Side-chain changes in a nanobody against a restriction-modification specificity protein

The target is a bacterial type I restriction modification DNA specificity domain-containing protein.

Target sequence: MKLIPQKKFFNYFEYLMKKSEDFILFKDLFNIRAGNYLYSNAYQEGITPYITASNKNNGINSRIDLKPEFSKNSITTEKINCTVFYQAENYCASSDINIFNPKFKFNYKIGLFIATVINFNENFRWNYGRQSRVGDSNKIKIKLPIKGNELGPVINIDKLYHREGYIPDFEFMENYIDSLPYGDLLAEIL

Starting nanobody, numbered sequentially along the chain: QVQLQESGGGLVQAGGSLRLSCAASRSIDNALSLNWYRQPPGMQRELVATIYFTGKTNYADSVKGRFTISRDRARNTVYLQMNSLKPEDTGVYYCNANIPSPTGRYFINYWGQGTQVTVSS

In silico complex, binder last:
């Protein structure tokens, strides 16, 4: 059931991203690693989410009785369709799943925003497929708004996020997600 | 680049009403959020109300049900209707807009100068 069409939100999002700065996904923002495939005879029913290549149920195929291998507050993407999910629980993940571990203070709102950017980035899908097979993660970029004021962009002298010292506008990301009437519905889409 | 000017403050008896206005010198249609803050005497500035570009509103618990934020796009103006005023609502009220820079690469918070609201018992 749709309560409000997404078109006006997508138009505003597209406008914002047109002018945003490129960040190197796996240098500036995230570490990436693959999941580990579990044969069905290696586990029984339990409480730990087992993430597989699924577009539904936040990627959770089943719940298993093994200890989580991967930390909550991270992003998963499956390698075939490149569908991106924010993970709110500690979990296990199949070898068809990549885990993005953030290098910065991260929450579900920032995760949903970044997942949205990734899910609608056709350049990501092209480069991600090539990068995951050839191993050069420094080519994949995403556009994020940067922090600024009347004097211009705010510069991090330590260059924690960007070689030019730009800082992703995390407050903007949270405010954008807060502005949406469908915060939980948006999470299902991602 | 954007100037915000508050008006409509003043002295009012407890239980009364005031309507604050904030006029922008340029279009604020593309603002992510338009906000009212207040600074009570001797205290830090606190968020009172927000209206987002989607039309969604949010209020501090202390004013919920009594205050209403709204905007007039044609007049480039944001309003705060304050009903059932209490002495605790006394303070300087500031308008704030979070607006894209001219290049669109970042957002800027613009602040007004503030307008005094005093609620007497």
């Amino acid at each position: 059931m749709k309560l409000i069409p997404q078109k006006k939100f997508f138009n505003y999002f597209e406008y914002l991203m047109k002018k945003s700065e490129d960040f190197i996904l796996f240098k500036d923002l995230f570490n990436i690693r693959a999941g580990n495939y579990l044969y069905s005879n290696a586990y029984q029913e339990g409480i730990t989410p087992y993430i597989t290549a699924s577009n539904k149920n936040n990627g959770i195929n089943s719940r298993i009785d093994l200890k989580p291998e991967f930390s909550k507050n991270s992003i998963t993407t499956e390698k075939i369709n490149c569908t991106v999910f924010y993970q709110a629980e500690n979990y296990c993940a199949s070898s068809d799943i990549n885990i993005f571990n953030p290098k910065f203070k991260f929450n579900y709102k920032i995760g949903l925003f970044i997942a949205t950017v990734i899910n609608f980035n056709e350049n990501f899908r092209w480069n991600y497929g090539r990068q995951s097979r050839v191993g050069d993660s420094n080519k994949i970029k995403i556009k994020l708004p940067i922090k600024g004021n009347e004097l211009g962009p705010v510069i991090n002298i330590d260059k924690l996020y960007h070689r030019e010292g730009y800082i992703p506008d995390f407050e903007f990301m949270e405010n954008y997600i807060d502005s949406l009437p469908y915060g939980d519905l948006l999470a299902e889409i991602l | 680049q954007v100037q915000l000017q508050e008006s409509g403050g003043g002295l009012v008896q407890a239980g009364g009403s005031l309507r604050l206005s904030c006029a922008a010198s340029r279009s604020i249609d593309n603002a992510l959020s338009l906000n009212w803050y207040r600074q009570p005497p001797g205290m830090q500035r606190e968020l009172v109300a927000t209206i987002y570009f989607t039309g969604k509103t949010n209020y501090a618990d202390s004013v919920k049900g009594r205050f209403t934020i709204s905007r007039d796009r044609a007049r480039n103006t944001v309003y705060l209707q304050m009903n059932s005023l209490k002495p605790e609502d006394t303070g300087v009220y500031y308008c704030n807009a979070n607006i894209p820079s001219p290049t669109g690469r970042y957002f800027i918070n613009y602040w007004g100068q503030g307008t005094q609201v005093t609620v007497s018992s």

All structures and effects on binding described here are computed, not measured.

The first candidate makes the change F107V in the nanobody's CDR3, and it is expected to reduce affinity greatly. Phe107 rests against the target's Leu16 and Phe172, while the valine version has no reliable modelled binding position. Valine is short and branches close to the backbone, so it probably cannot reach this hydrophobic patch. The starting design remains the incumbent, the best so far and the basis for the next candidate.

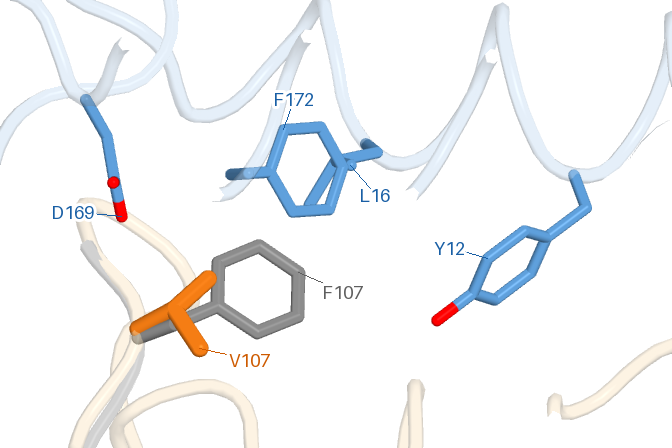
F107V beside target Tyr12, Leu16, Asp169 and Phe172, with the old side chain gray, the new one orange and target residues blue. The close-ups each come from a single predicted structure, whose polar contacts are dashed; the description keeps to bonds found in a majority of the models.

With N30S and G104Y together, predicted affinity is essentially unchanged. In CDR1, Ser30 keeps the backbone hydrogen bond that Asn30 makes to target Tyr12. Gly104 only grazes target Leu16 and Lys19, whereas Tyr104 lies against Tyr15 and Lys19 and hydrogen-bonds to Tyr15. The added contacts bring no evident net benefit, and neither change is kept.

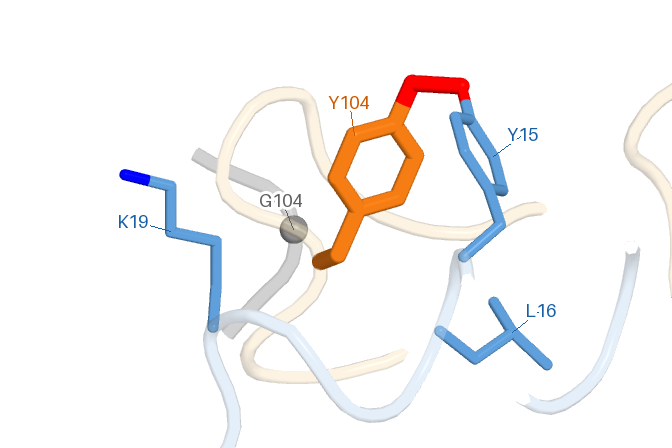
G104Y with target Tyr15, Leu16 and Lys19.

Pairing L32V with G104P has a strongly negative predicted effect. Leu32 in CDR1 sits against target Phe172, Asn175 and Tyr176, and its backbone bonds to Tyr12. The candidate cannot be placed on the target with confidence. Valine may underfill that site, or proline may restrict a CDR3 turn that glycine allows, but the pair leaves the cause open.

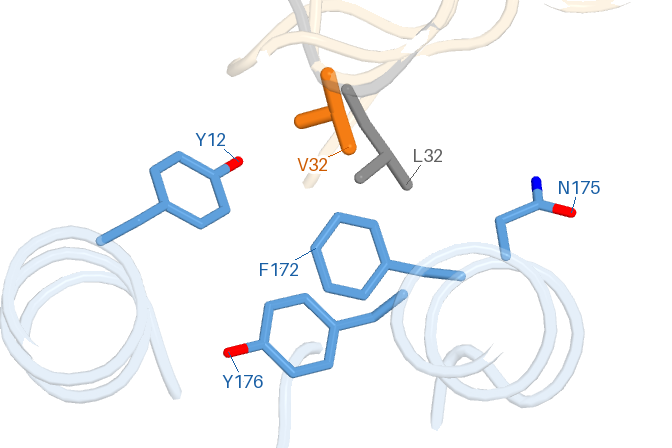
L32V with target Tyr12, Phe172, Asn175 and Tyr176.

The next candidate, P100V plus R105I, is expected to reduce affinity sharply. Within CDR3, Pro100 merely brushes target Tyr15, but Arg105 forms a salt bridge with Glu21, a hydrogen bond to Tyr166 and a backbone-to-backbone bond with Ile146. No dependable complex emerges. Isoleucine cannot supply arginine's polar side-chain contacts, though losing proline's rigidity could also matter.

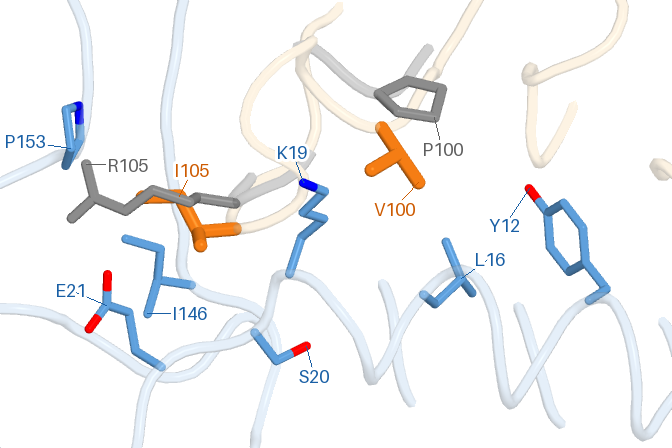
R105I and P100V laid onto the incumbent's pose, near target Tyr12, Lys19, Glu21 and Ile146.

For Y110M, the predicted effect is positive. Tyr110 in CDR3 leans on target Glu150, while Met110 makes no lasting contact with the target. The backbone bonds from binder Leu32 to target Tyr12 and from binder Arg105 to target Ile146 also disappear, so the contacts do not explain the gain. This candidate becomes the incumbent, and Met110 is carried forward.

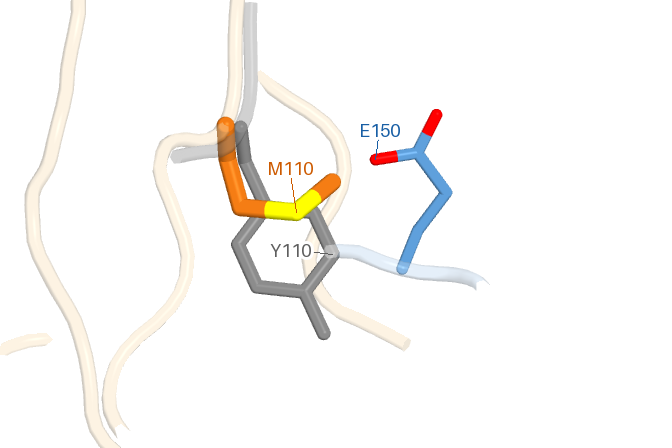
Y110M beside target Glu150.

Combining N98Y and Y106D in CDR3 is expected to reduce affinity by a wide margin. Asn98 hardly reaches target Phe172, whereas Tyr98 contacts Glu171, Phe172 and Asn175 and bonds to the Phe172 backbone. Tyr106 covers target Ile146, Gly148, Gly152 and Pro153, but Asp106 keeps only Gly148 and sits near the similarly charged Asp169. The nanobody shifts: its Asn109 gains a hydrogen bond to target Glu171, its Thr54 stops packing against Ser179, and its Arg105 loses Glu21 and Tyr166. Lost packing and charge repulsion plausibly outweigh the new contacts.

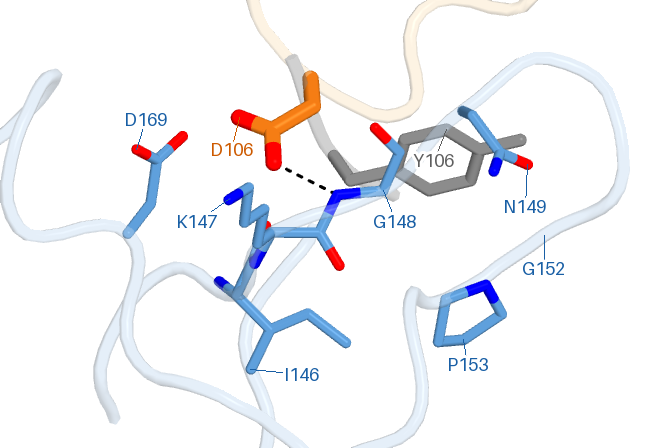
Y106D with target residues including Ile146, Gly148, Gly152, Pro153 and Asp169.

R105K with Y106D gives a large negative predicted effect. In the incumbent, Arg105 engages target Glu21 and Tyr166, and Tyr106 lies across the target loop around Gly148. The candidate has no trustworthy bound arrangement. Seeing Y106D in another poor pair casts suspicion on it, although lysine, which keeps arginine's charge but not its hydrogen-bonding geometry, may contribute.

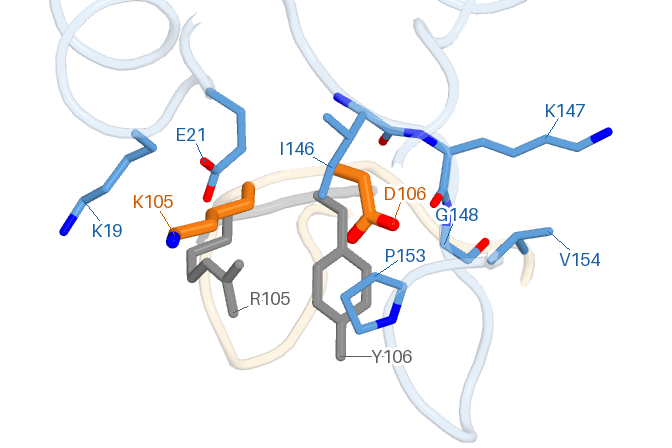
R105K and Y106D laid onto the incumbent's pose, near target Glu21, Ile146, Gly148 and Pro153.

In CDR2, Y52T is expected to reduce affinity severely. Tyr52 lies against Asp178 and Ser179 on a target helix, and with threonine the nanobody's placement becomes uncertain. Since this change comes alone, the loss belongs to position 52. Threonine retains a hydroxyl but probably lacks the reach and surface of the ring.

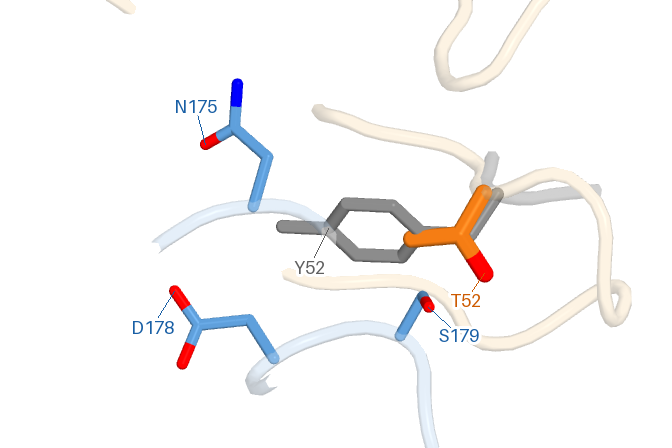
Y52T with target Asn175, Asp178 and Ser179.

At the same position, Y52K has a negative predicted effect. Lys52 still touches target Ser179 but gives up Asp178. Binder Leu32 also loses target Tyr176, and binder Lys56 loses a hydrogen bond to the backbone of target Leu180. Lysine's long chain may replace part of the ring's packing, which would explain a milder loss than with threonine. Its charge yields no salt bridge to Asp178.

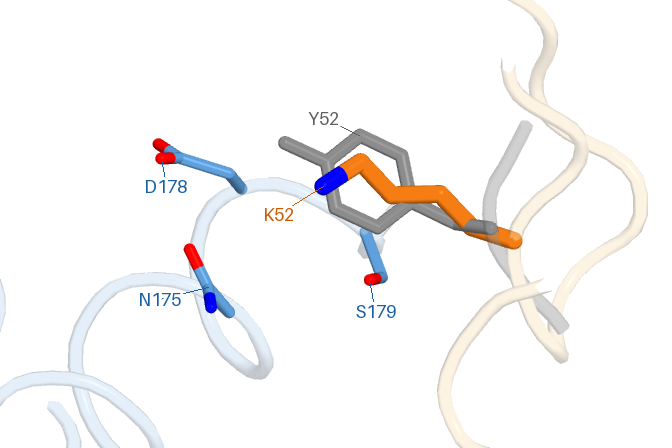
Y52K with target Asn175, Asp178 and Ser179.

When A31T accompanies Y52P, a steep reduction in affinity is expected. Ala31 has only a glancing contact with target Tyr12, and the candidate's complex is too uncertain to read new contacts from. Given the single changes at position 52, removing the tyrosine from target Asp178 and Ser179 is the likelier cause, and proline could also distort CDR2.

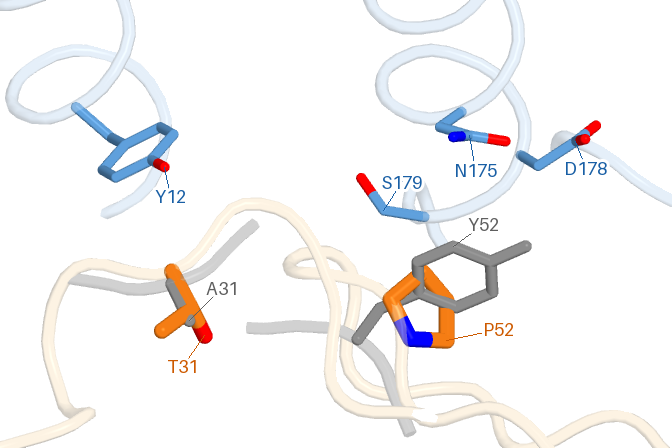
Y52P and A31T laid onto the incumbent's pose, near target Tyr12, Asn175, Asp178 and Ser179.

The predicted effect of L32Y plus I108D is strongly negative. In the incumbent, Leu32 meets target Phe172, Asn175 and Tyr176, and Ile108 in CDR3 meets Asn149 and Glu150. No convincing binding mode is found for the pair. Tyrosine might bury a hydroxyl without a partner, and aspartate might be repelled by Glu150, so either could be responsible.

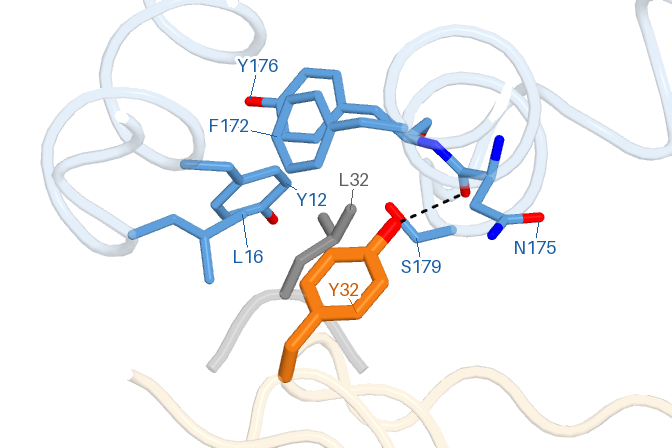
L32Y with target Tyr12, Leu16, Phe172, Asn175, Tyr176 and Ser179.

A candidate carrying L32F and R105G is expected to enhance affinity. Phe32 keeps leucine's contacts with target Phe172, Asn175 and Tyr176 and extends to Ser179, which binder Phe53 no longer touches. Gly105 gives up arginine's links to target Glu21 and Tyr166 but restores the backbone bond with Ile146. The ring may fill its site better, and glycine may let CDR3 settle closer, though neither change is tested alone. Both join Met110 in the new incumbent.

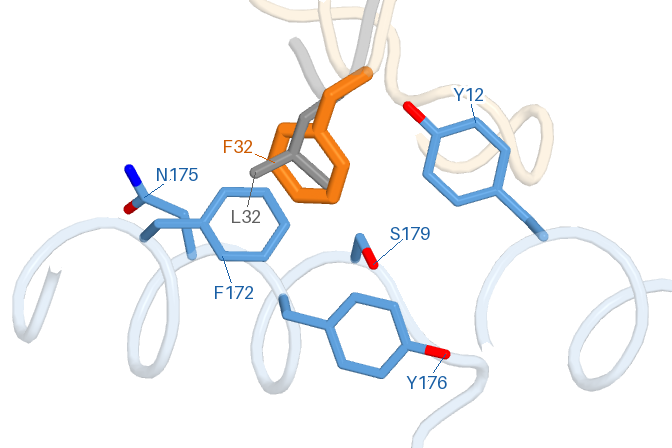
L32F with target Tyr12, Phe172, Asn175, Tyr176 and Ser179.

T54V and G104L together are expected to reduce affinity greatly. Thr54 in CDR2 touches target Ser179 and hydrogen-bonds to its backbone. Val54, similar in shape but without the hydroxyl, contacts Lys8 and Phe9 instead. Leu104 meets target Pro153, where Gly104 only skims Lys19. Binder Pro102 gains a backbone bond to Lys19, and binder Phe53 loses Tyr176. The missing hydroxyl is a plausible cause, as is reduced flexibility at position 104.

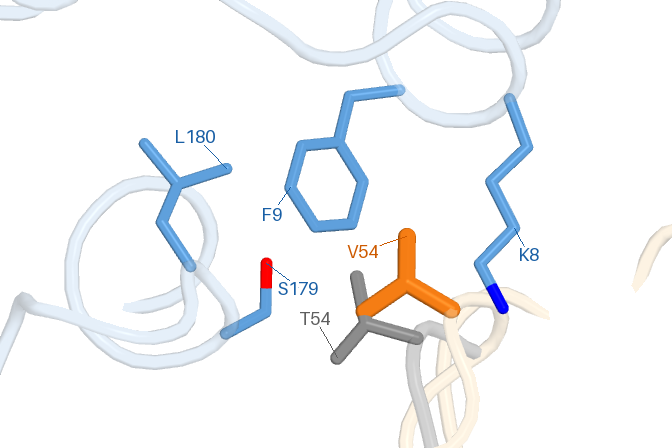
T54V with target Lys8, Phe9, Ser179 and Leu180.

For N98L with G105F, the predicted effect is heavily negative. Asn98 has no persistent target contact in the incumbent, while Gly105 pairs its backbone with that of target Ile146. The candidate cannot be positioned reliably. A bulky ring may crowd that close approach, but arginine is accommodated there earlier, so size alone is an incomplete explanation, and Leu98 may play a part.

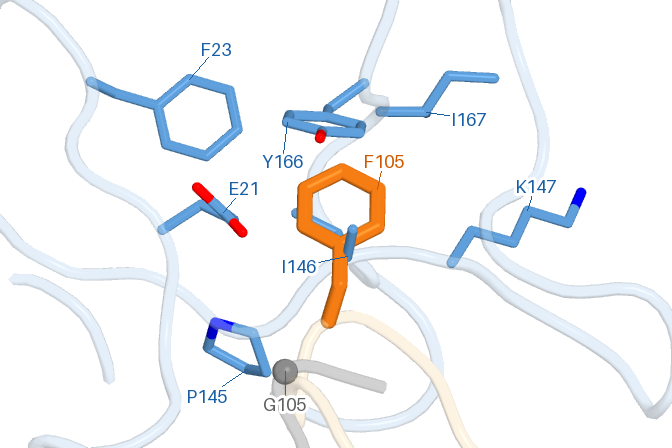
G105F laid onto the incumbent's pose, near target Glu21, Phe23, Ile146 and Tyr166.

Making T103S and F107M together has a positive predicted effect. Ser103, like threonine, only grazes target Lys19, and Met107 keeps phenylalanine's contacts with Leu16 and Phe172. The gains appear elsewhere: binder Asn30 rests against target Tyr15, the backbone of binder Pro102 bonds to Lys19, and binder Gly105 adds a backbone-to-backbone bond with Leu16. Flexible methionine may reach the patch that valine cannot while letting the loop adjust, though Ser103 could share the credit. Both changes are kept.

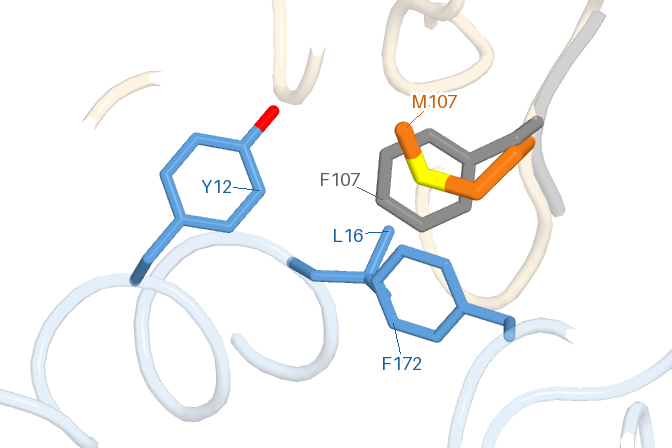
F107M with target Tyr12, Leu16 and Phe172.

That candidate is the best design overall. It carries L32F, T103S, R105G, F107M and Y110M, has a confidently modelled interface, and is expected to have much higher affinity than the starting nanobody.

Final sequence: QVQLQESGGGLVQAGGSLRLSCAASRSIDNAFSLNWYRQPPGMQRELVATIYFTGKTNYADSVKGRFTISRDRARNTVYLQMNSLKPEDTGVYYCNANIPSPSGGYMINMWGQGTQVTVSS

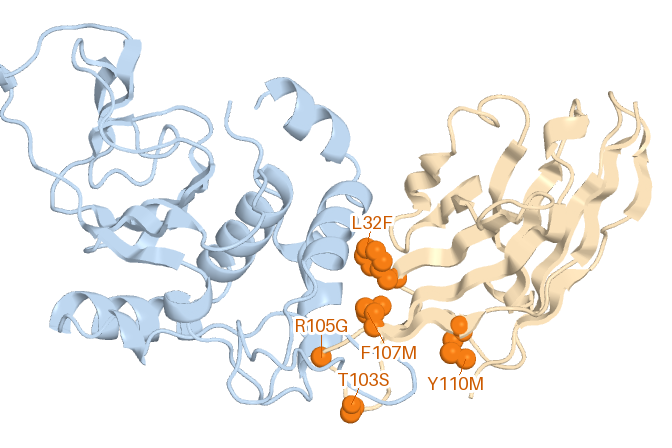
The whole final complex, with the target pale blue, the nanobody pale orange and side chains that differ from the start as orange spheres.

Against the target's helical face, around Tyr12 and from Phe172 to Ser179, the predictions favor aromatic side chains: binder Phe32, Tyr52 and Phe53. The evidence is most direct for Tyr52, where every replacement fares worse. Polar residues border this patch, with binder Thr54 bonding to the target's Ser179 backbone, and binder Lys56 bonding to the Asp178 and Leu180 backbones and forming a salt bridge with Asp184.

In CDR3, the predictions favor a hydrophobic side chain at 107, methionine or phenylalanine, long enough to reach target Leu16 and Phe172. Binder Tyr106 and Ile108 cover the target loop from Ile146 to Pro153, and Gly105 bonds through its backbone to target Leu16 and Ile146. The salt bridge to target Glu21 and the ring at binder position 110 both appear dispensable.

The clearest things to avoid are short side chains at binder positions 52 and 107. With less certainty, because they occur only in pairs, the predictions also disfavor aspartate at 106 or 108 near the target's acidic residues, valine or tyrosine at 32, loss of the hydroxyl at 54, proline or leucine at 104, and bulky hydrophobic residues at 105.